Student: The site on this metal-binding protein from Legionellales mixes greasy side chains with charged and polar ones, across helices, strands and loops. How does a small binder cover the grease without stranding a charge away from water?

The target: MVFLFNIIIFMNLNKHALINKPVHEIFVLNERLPSFINDKVEIKCTYSVKQLTDFYELSLITASVLPIICQRCLEVFSYDYHNQTQLAICQNIQKAQDLMAEYEVILSETGHINLPDILIDELYLWAPDKHLNLNECQTHKSTV

The starting binder, a minibinder of 63 residues: KREQIRQHIKRFLIFADRFFEIFEEDLERASGEDVEEIVEEYAGLLEKFVAVLKRKIEKVLAQ

Predicted starting complex, target first:
């Protein structure tokens, strides 16, 4: 049995820039998830890499149905997650400051990234930790 | 908006985590004579990164 927990699959940005087209891949994430996500998640990911002068641009389109434990009422609900983002992958740390003014920057001196780790980070940034509609939340009803 | 500021801080923390890993790696490879220069270089970089974060937060507050 290959020990997937011990194998970090790094994506070579230069190779993906040469592909020059979107790649469709499904990721199953079960480690290091936000505590408010109740179970492993399947993320449908469409990604592409473009090489620019000083950095790689990683474009991500992600979709999933997330089992969220509402931190207000503690009931689990399904959230229809969609996200679209562009990230600048910077190999030269001396150039990162200028990029940070215009982009969300990730440092990678090797030109390799772990896409599952980036997807987990995006869940921490964008996934809700409670009902968005208070009328659906058992401990708090919307009132005037 | 409070959520926009929270997002800027979270993204900065993700960036900073990798920044400090790189800083630690350079320190591990350094000779004792180079340590002070490396620390000054990375401290200068960190100052610049924090200035960018501050500017992004100021833009949100000005909305």
């Amino acid at each position: 049995m290959v020990f997937l927990f011990n194998i970090i699959i790094f994506m070579n940005l230069n190779k993906h820039a040469l592909i020059n087209k979107p790649v469709h891949e499904i990721f199953v994430l079960n480690e290091r998830l936000p505590s408010f996500i109740n179970d492993k998640v399947e993320i449908k990911c469409t990604y592409s890499v473009k090489q620019l002068t000083d950095f790689y641009e990683l474009s991500l389109i992600t979709a999933s149905v997330l089992p969220i434990i509402c931190q207000r009422c503690l009931e689990v609900f399904s959230y229809d997650y969609h996200n679209q983002t562009q990230l600048a992958i910077c190999q030269n740390i001396q150039k990162a400051q200028d990029l940070m003014a215009e982009y969300e920057v990730i440092l990678s001196e090797t030109g390799h990234i772990n896409l599952p780790d980036i997807l987990i980070d995006e869940l921490y940034l964008w996934a809700p930790d409670k009902h968005l509609n208070l009328n659906e939340c058992q401990t708090h009803k919307s009132t005037v | 908006k409070r959520e926009q500021i929270r997002q800027h801080i979270k993204r900065f923390l993700i960036f900073a985590d990798r920044f400090f890993e790189i800083f630690e790696e350079d320190l591990e490879r350094a000779s004792g004579e180079d340590v002070e220069e490396i620390v000054e270089e990375y401290a200068g970089l960190l100052e610049k990164f924090v200035a960018v974060l501050k500017r992004k937060i100021e833009k949100v507050l000005a909305q």

Tutor: It has to match the surface patch by patch. The binder's first helix runs along target L125, M100 and L107, while its second faces target I93, Q94, Q97 and M100. All structures and binding changes here come from computer predictions, not laboratory measurements. Each trial makes replacements in the parent, meaning the best binder so far.

Student: If the binder carries R18E, I22E, L45Y and K48D, is its binding predicted to get stronger?

Tutor: No, it weakens greatly. In the parent, R18 and I22 rest on target L107, with I22 also against E109, while L45 meets target I93 and Q94 and K48 meets Q97. The variant has no reliable placement. Acids beside a leucine and a glutamate are plausibly unwelcome, but no single replacement can be blamed.

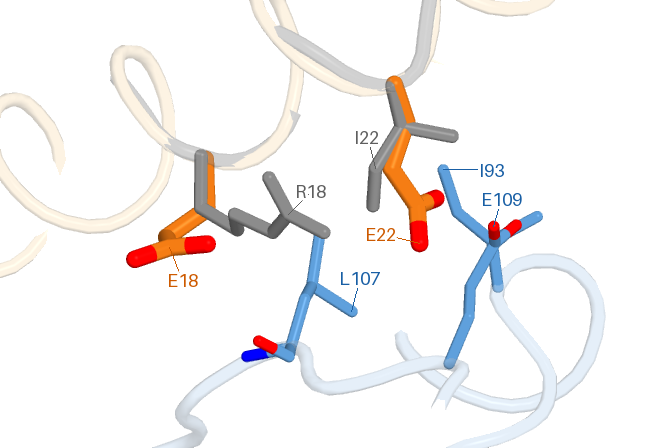
I22E and R18E laid onto the parent's pose near target I93, L107 and E109, with old side chains gray, new ones orange and target residues blue. Here and below, any dashes link polar atoms that lie close in one sampled model; a bond that most other predictions lack is treated as absent in the text.

Student: Weaker or stronger in the prediction: the binder with Q7R, L45V, K48A and K56I?

Tutor: Much weaker, with no trustworthy pose. The parent's Q7 and K56 hydrogen-bond to the target backbone at L125 and M100, and K56 pairs with target E104. Isoleucine can do neither of K56's jobs, and the shorter side chains at 45 and 48 may fall short of the target helix. The starting design remains the parent.

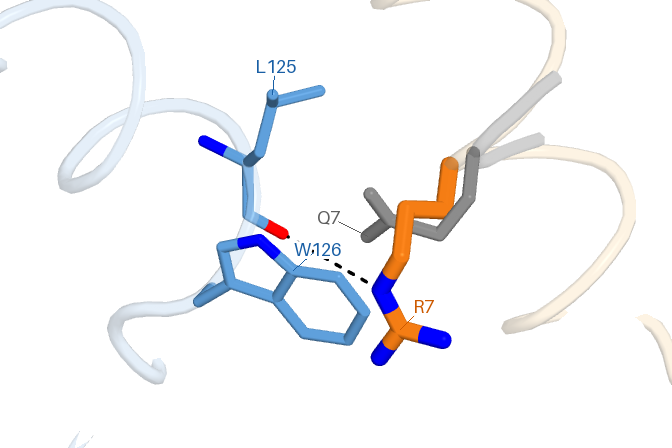
Q7R near target L125 and W126.

Student: Does R18Y sacrifice predicted binding strength?

Tutor: No, strength improves. The arginine lies against target L107, whereas the tyrosine reaches both I106 and L107. A broad aromatic ring probably covers this nonpolar stretch of strand better than a flexible, charged chain. R18Y is carried forward.

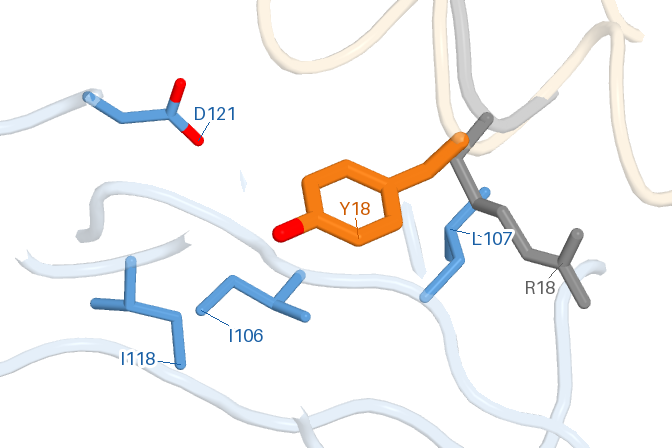
R18Y with target I106, L107, I118 and D121.

Student: Does the variant with Y18W, F19L, I22K and V52S retain less predicted affinity than this parent?

Tutor: Yes, far less, and its position is uncertain. The parent's Y18 and I22 cover the target strand around L107, F19 touches target I93, and V52 touches M100. Resizing two rings while making two greasy residues polar may disturb too much of that fit, though the effects cannot be separated.

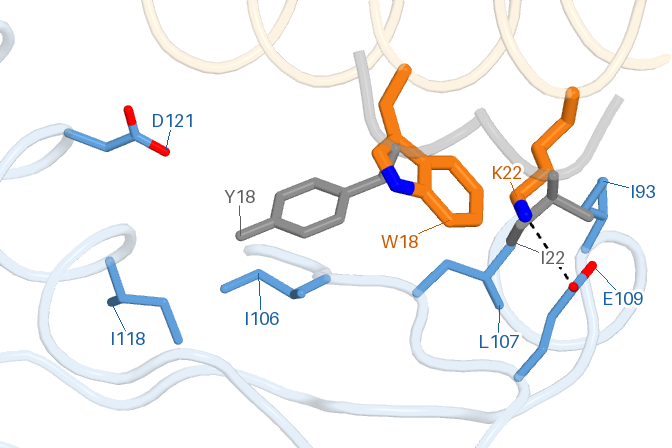
Y18W and I22K with target I93, I106, L107 and E109.

Student: With Q7L, would predicted binding get stronger?

Tutor: No, it stays about the same. The glutamine's hydrogen bond to the backbone of target L125 gives way to leucine resting on target W126. This looks like an even trade, and the parent keeps Q7.

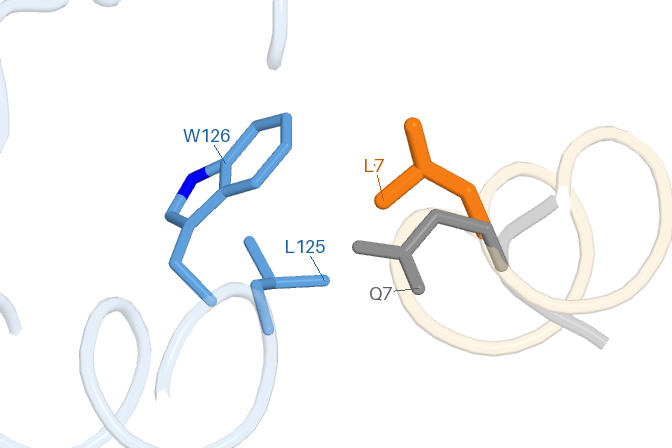
Q7L beside target L125 and W126.

Student: Is the binder with D17R, G32E and R55E predicted to be weaker or stronger?

Tutor: Stronger. None of the old residues holds a steady contact with the target, and neither do the new glutamates. R17, however, forms a salt bridge with target D121, despite sitting near the like charge of target R32. Elsewhere, binder R11 loses its salt bridge to target E104, and L45 leaves target Q94. The new charge pair is a likely contributor, but glutamate also suits a helix better than glycine does. All three replacements enter the parent.

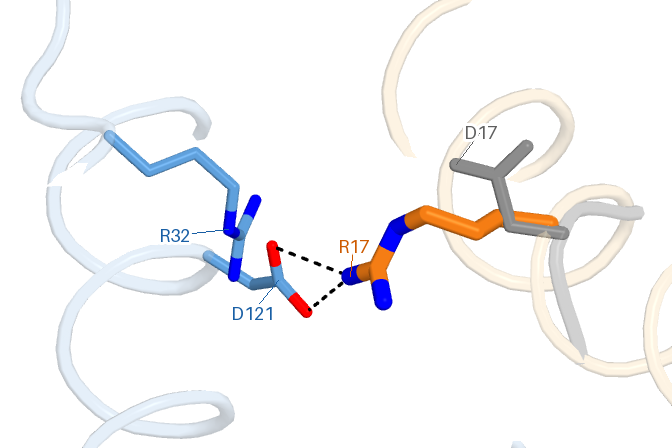
D17R near target R32 and D121.

Student: Do F12L, L13I and R17Q cost any predicted strength?

Tutor: Yes, a great deal, and no dependable pose emerges. In the parent, F12 leans on target M100, L13 only grazes target Y124, and R17 pairs with target D121. Glutamine cannot form that salt bridge and leucine offers less surface than phenylalanine, so either loss could matter.

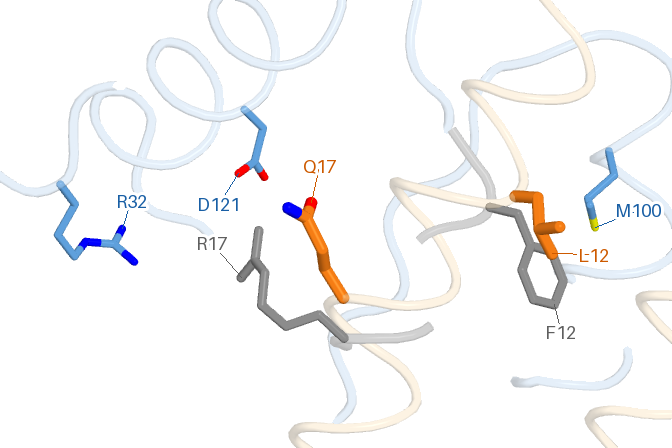
R17Q and F12L with target R32, M100 and D121.

Student: Does a variant with L13F, R17Q, K48W and V52I keep less predicted affinity than the parent?

Tutor: Yes, much less, again without a clear placement. Besides removing the charge that faces target D121, it enlarges L13 near target Y124, K48 against Q97, and V52 against Q97 and M100. Crowding is possible. R17Q is common to this trial and the previous one, which makes it a suspect without isolating it.

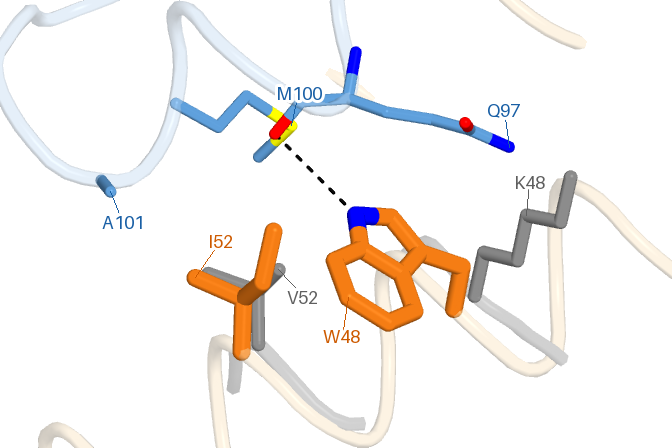
V52I and K48W with target Q97, M100 and A101.

Student: If the binder carries Y18R, D34E and V52P, should we expect stronger binding?

Tutor: No, far weaker. R18 keeps target L107 and gains a salt bridge to E109, but gives up the tyrosine's contact with I106. P52 keeps target M100 and loses Q97, while position 34 stays off the interface. Binder K56 also leaves target A101, although R11 regains target E104. Proline lacks the backbone hydrogen a helix needs, so it may distort the second helix, and the arginine undoes an earlier gain. The added salt bridges do not make up the difference.

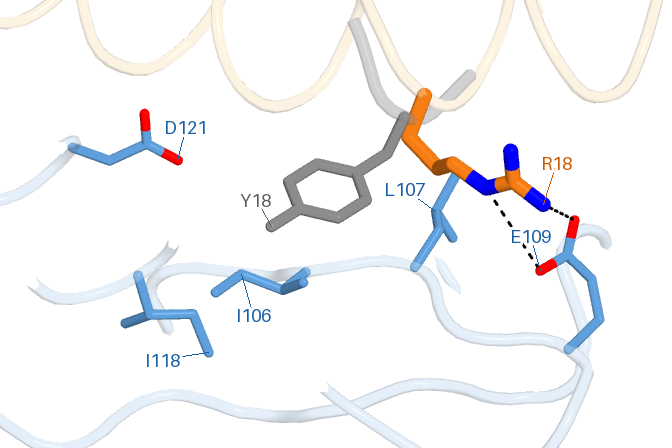
Y18R with target I106, L107 and E109.

Student: Weaker or stronger, as modelled: Q4E, Q7L, D26K and K54E together?

Tutor: Stronger. D26 has no steady partner, but K26 forms a salt bridge with target E109. L7 exchanges the glutamine's backbone hydrogen bond for nonpolar contact with target L125 and W126. Positions 4 and 54 make no lasting target contact before or after. Since Q7L alone made little difference in an earlier parent, the charge reversal at 26 is an attractive explanation, though unproven. This variant becomes the parent.

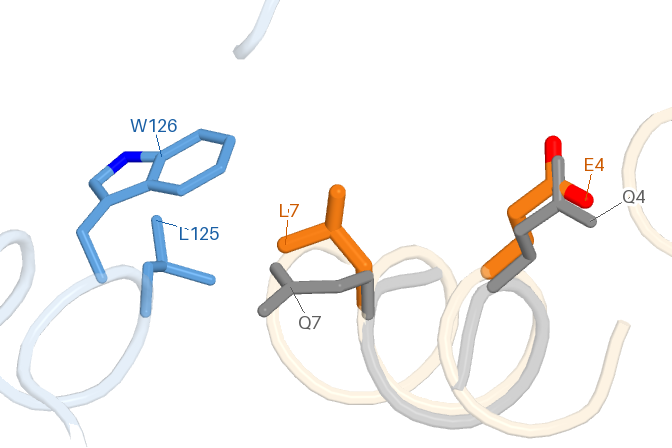
Q7L and Q4E, with target L125 and W126.

Student: Is predicted strength sacrificed with R11N, F19I, Y42E and K48H?

Tutor: Yes, severely, and the binder finds no convincing pose. The parent's R11 lies along target L125 and W126, F19 and Y42 both touch target I93, and K48 meets target Q97. Arginine and lysine have long hydrocarbon stems that can cover a surface. Shortening both while removing the rings from I93 probably strips away too much packing.

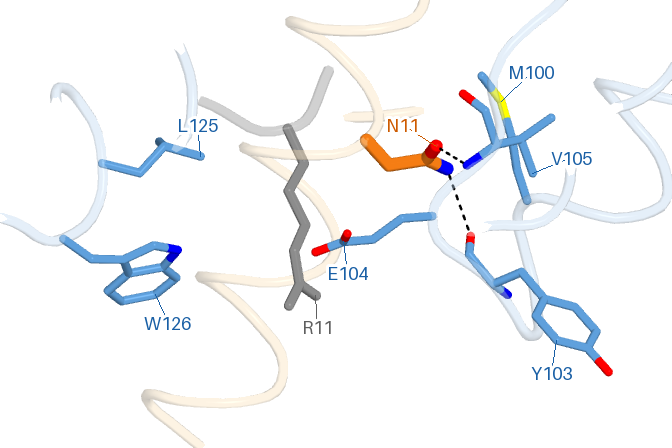
R11N with target E104, L125 and W126.

Student: Does the E41V variant retain less computed affinity than the parent?

Tutor: No, it retains about the same. The glutamate hydrogen-bonds to target Q94, while the valine has no steady partner, and binder K10 gains a contact with target Y124. The hydrogen bond seems dispensable, perhaps because water can satisfy both groups nearly as well. The parent keeps E41.

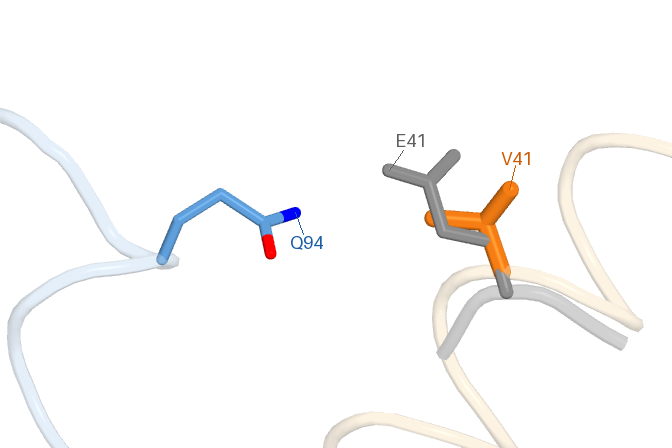
E41V near target Q94.

Student: Would I14D make the modelled binding stronger?

Tutor: No, it weakens sharply, leaving no reliable pose. The isoleucine sits against target D121 and L125. Aspartate takes away hydrocarbon cover from the leucine and would put a negative charge beside another acid. This replacement comes alone, so the loss belongs to position 14, likely for both reasons.

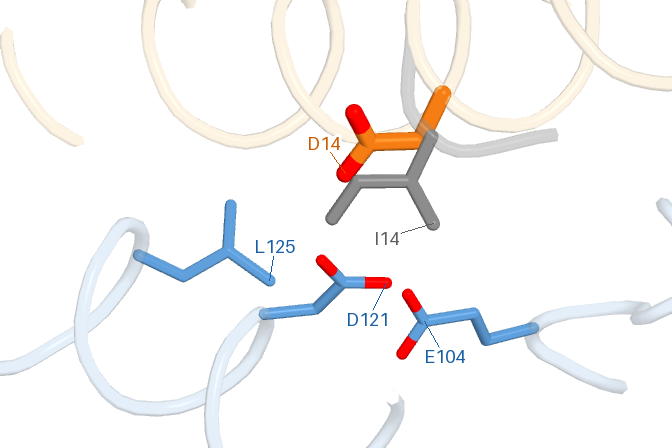
I14D with target E104, D121 and L125.

Student: Weaker or stronger by prediction: the binder with Y18L?

Tutor: Weaker. In this parent the tyrosine rests on target I106. Leucine touches both I106 and L107, and binder L45 regains target Q94, so the contacts alone do not explain the drop. Tyrosine beats both arginine and leucine in single replacements, which suggests that its flat shape or its hydroxyl matters beyond simple greasiness.

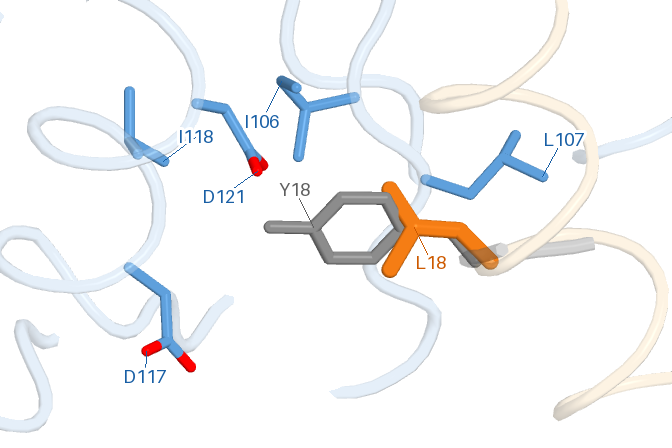
Y18L with target I106, L107, I118 and D121.

Student: Does F12W give up any predicted strength?

Tutor: No, strength is roughly preserved. Phenylalanine sits against target M100, whereas tryptophan only brushes it, and binder K10 picks up target Y124. The position appears to tolerate a larger ring without profiting from it, so F12 stays.

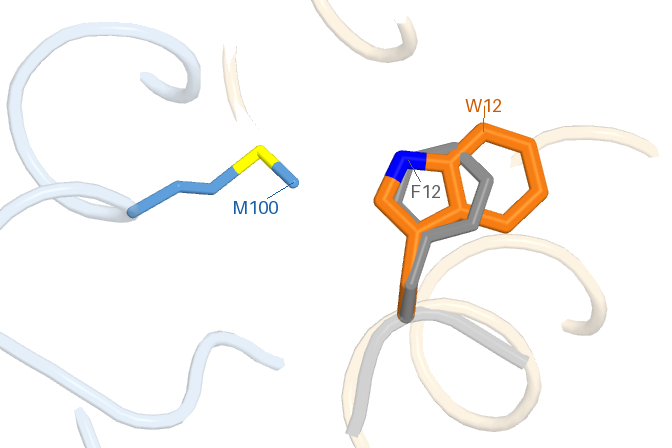
F12W beside target M100.

Student: With K10H, R11L, F15Y and F49Y, does the binder hold less predicted affinity than the parent?

Tutor: Yes, far less. H10 loses the lysine's hydrogen bond to the backbone of target Y124 and hardly reaches L125. L11 keeps target L125 but swaps W126 for E104. Y15 has the same target neighbours as the phenylalanine: A96, M100, V105 and L107. Y49 hydrogen-bonds to the backbone of target I93 and keeps Q97 and M100, but no longer nestles against I93 or A96. Binder F12 also leaves target M100. Adding hydroxyls to this greasy centre may be costly, though the other replacements confound that reading.

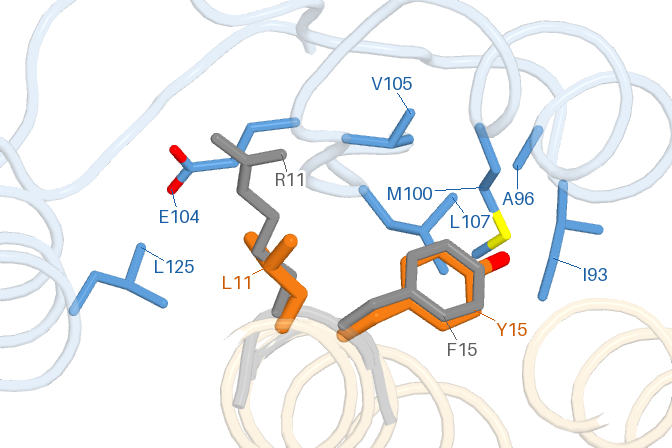
F15Y and R11L with target A96, M100, E104, V105, L107 and L125.

Student: If the binder carries R11V, F12E, F15Y and F19L, does predicted binding strengthen?

Tutor: No, it falls a long way, and the binder shifts on the target. Y15 leaves the phenylalanine's pocket for target L87, E104 and L125, hydrogen-bonding to E122. L19 moves from target I93 to M100 and V105. V11 keeps target L125 and W126 and adds E104, while E12 loses target M100 and lies near the like charge of E104. Binder Y18 makes new hydrogen bonds to the target backbone, but these apparently cannot compensate for the rearranged core.

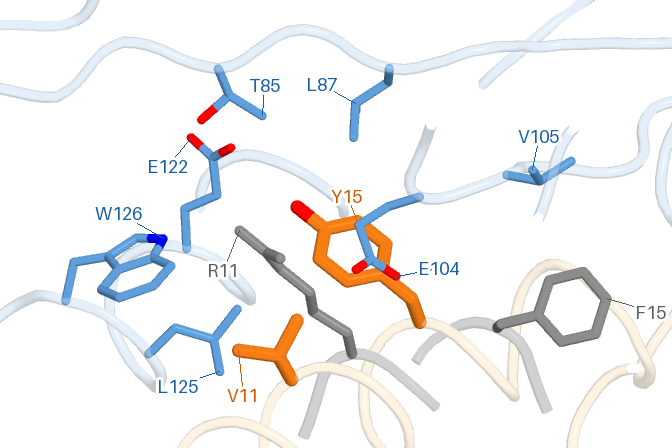
F15Y and R11V with target L87, E104, E122, L125 and W126.

Student: And Y42I: is that computed to be weaker or stronger?

Tutor: Weaker. The tyrosine touches target I93, while the isoleucine makes no steady target contact. Both can cover a nonpolar surface, so the likely difference is reach.

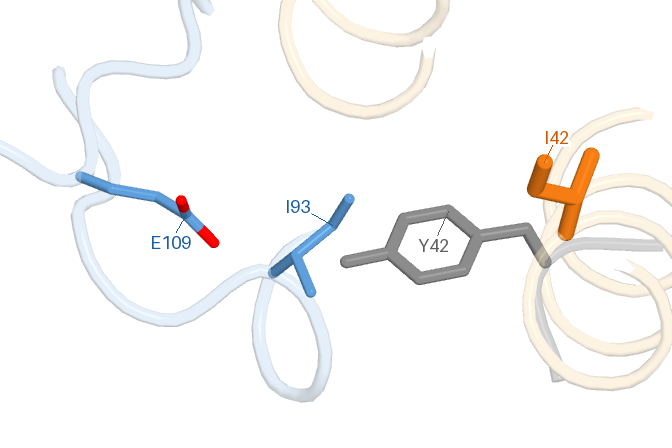
Y42I with target I93 and E109.

Student: Does F15Y on its own sacrifice predicted strength?

Tutor: Yes, heavily. The ring still lies among target A96, M100, V105 and L107, but those side chains offer a hydroxyl no good partner. Binder F12 loses target M100, F49 loses I93, and the backbone of K48 loses its hydrogen bond to Q97, although L45 gains Q94. The extra oxygen probably costs energy to bury and nudges the neighbouring contacts apart. It may also account for much of the loss in the combinations containing F15Y.

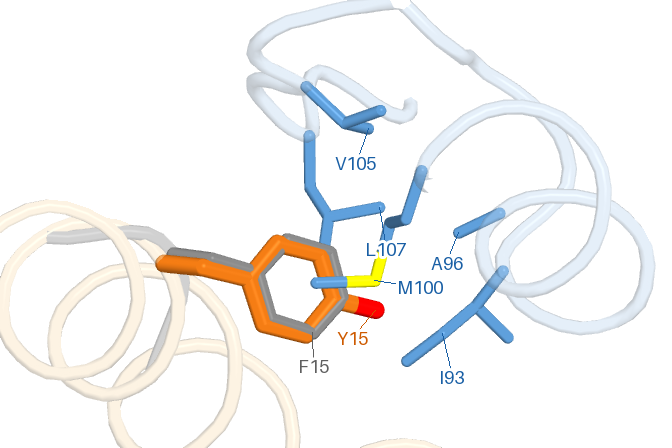
F15Y with target I93, A96, M100, V105 and L107.

Student: Which design comes out best overall?

Tutor: The parent from trial 10, carrying Q4E, Q7L, D17R, R18Y, D26K, G32E, K54E and R55E. It is predicted to bind far better than the start, with a confidently modelled interface.

Its sequence: KREEIRLHIKRFLIFARYFFEIFEEKLERASEEDVEEIVEEYAGLLEKFVAVLEEKIEKVLAQ

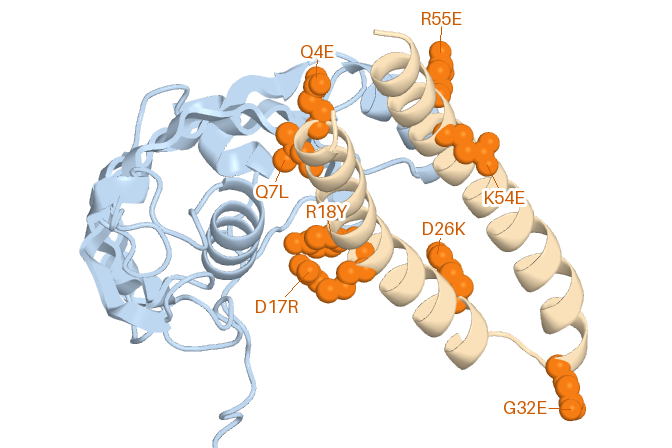
The whole final complex, with the target pale blue, the binder pale orange and side chains that differ from the start as orange spheres.

Student: So what does this target want from a binder?

Tutor: The predictions favor a nonpolar centre, with binder F15 among target A96, M100, V105 and L107, and I14 against target L125. They favor tyrosine at 18 on target I106, and at 42 to reach target I93. Binder F19, I22, L45, F49 and V52 complete that surface, although they are only tested in groups. Around it, the favored design places positive residues at 17 and 26 opposite target D121 and E109, also without individual tests. Binder positions 7, 12 and 41 each tolerate an alternative.

The predictions argue against a hydroxyl at 15, an acid at 14, and trading the ring at 18 or 42 for a smaller aliphatic side chain. They also counsel against changing several core residues at once, even when new salt bridges or hydrogen bonds appear.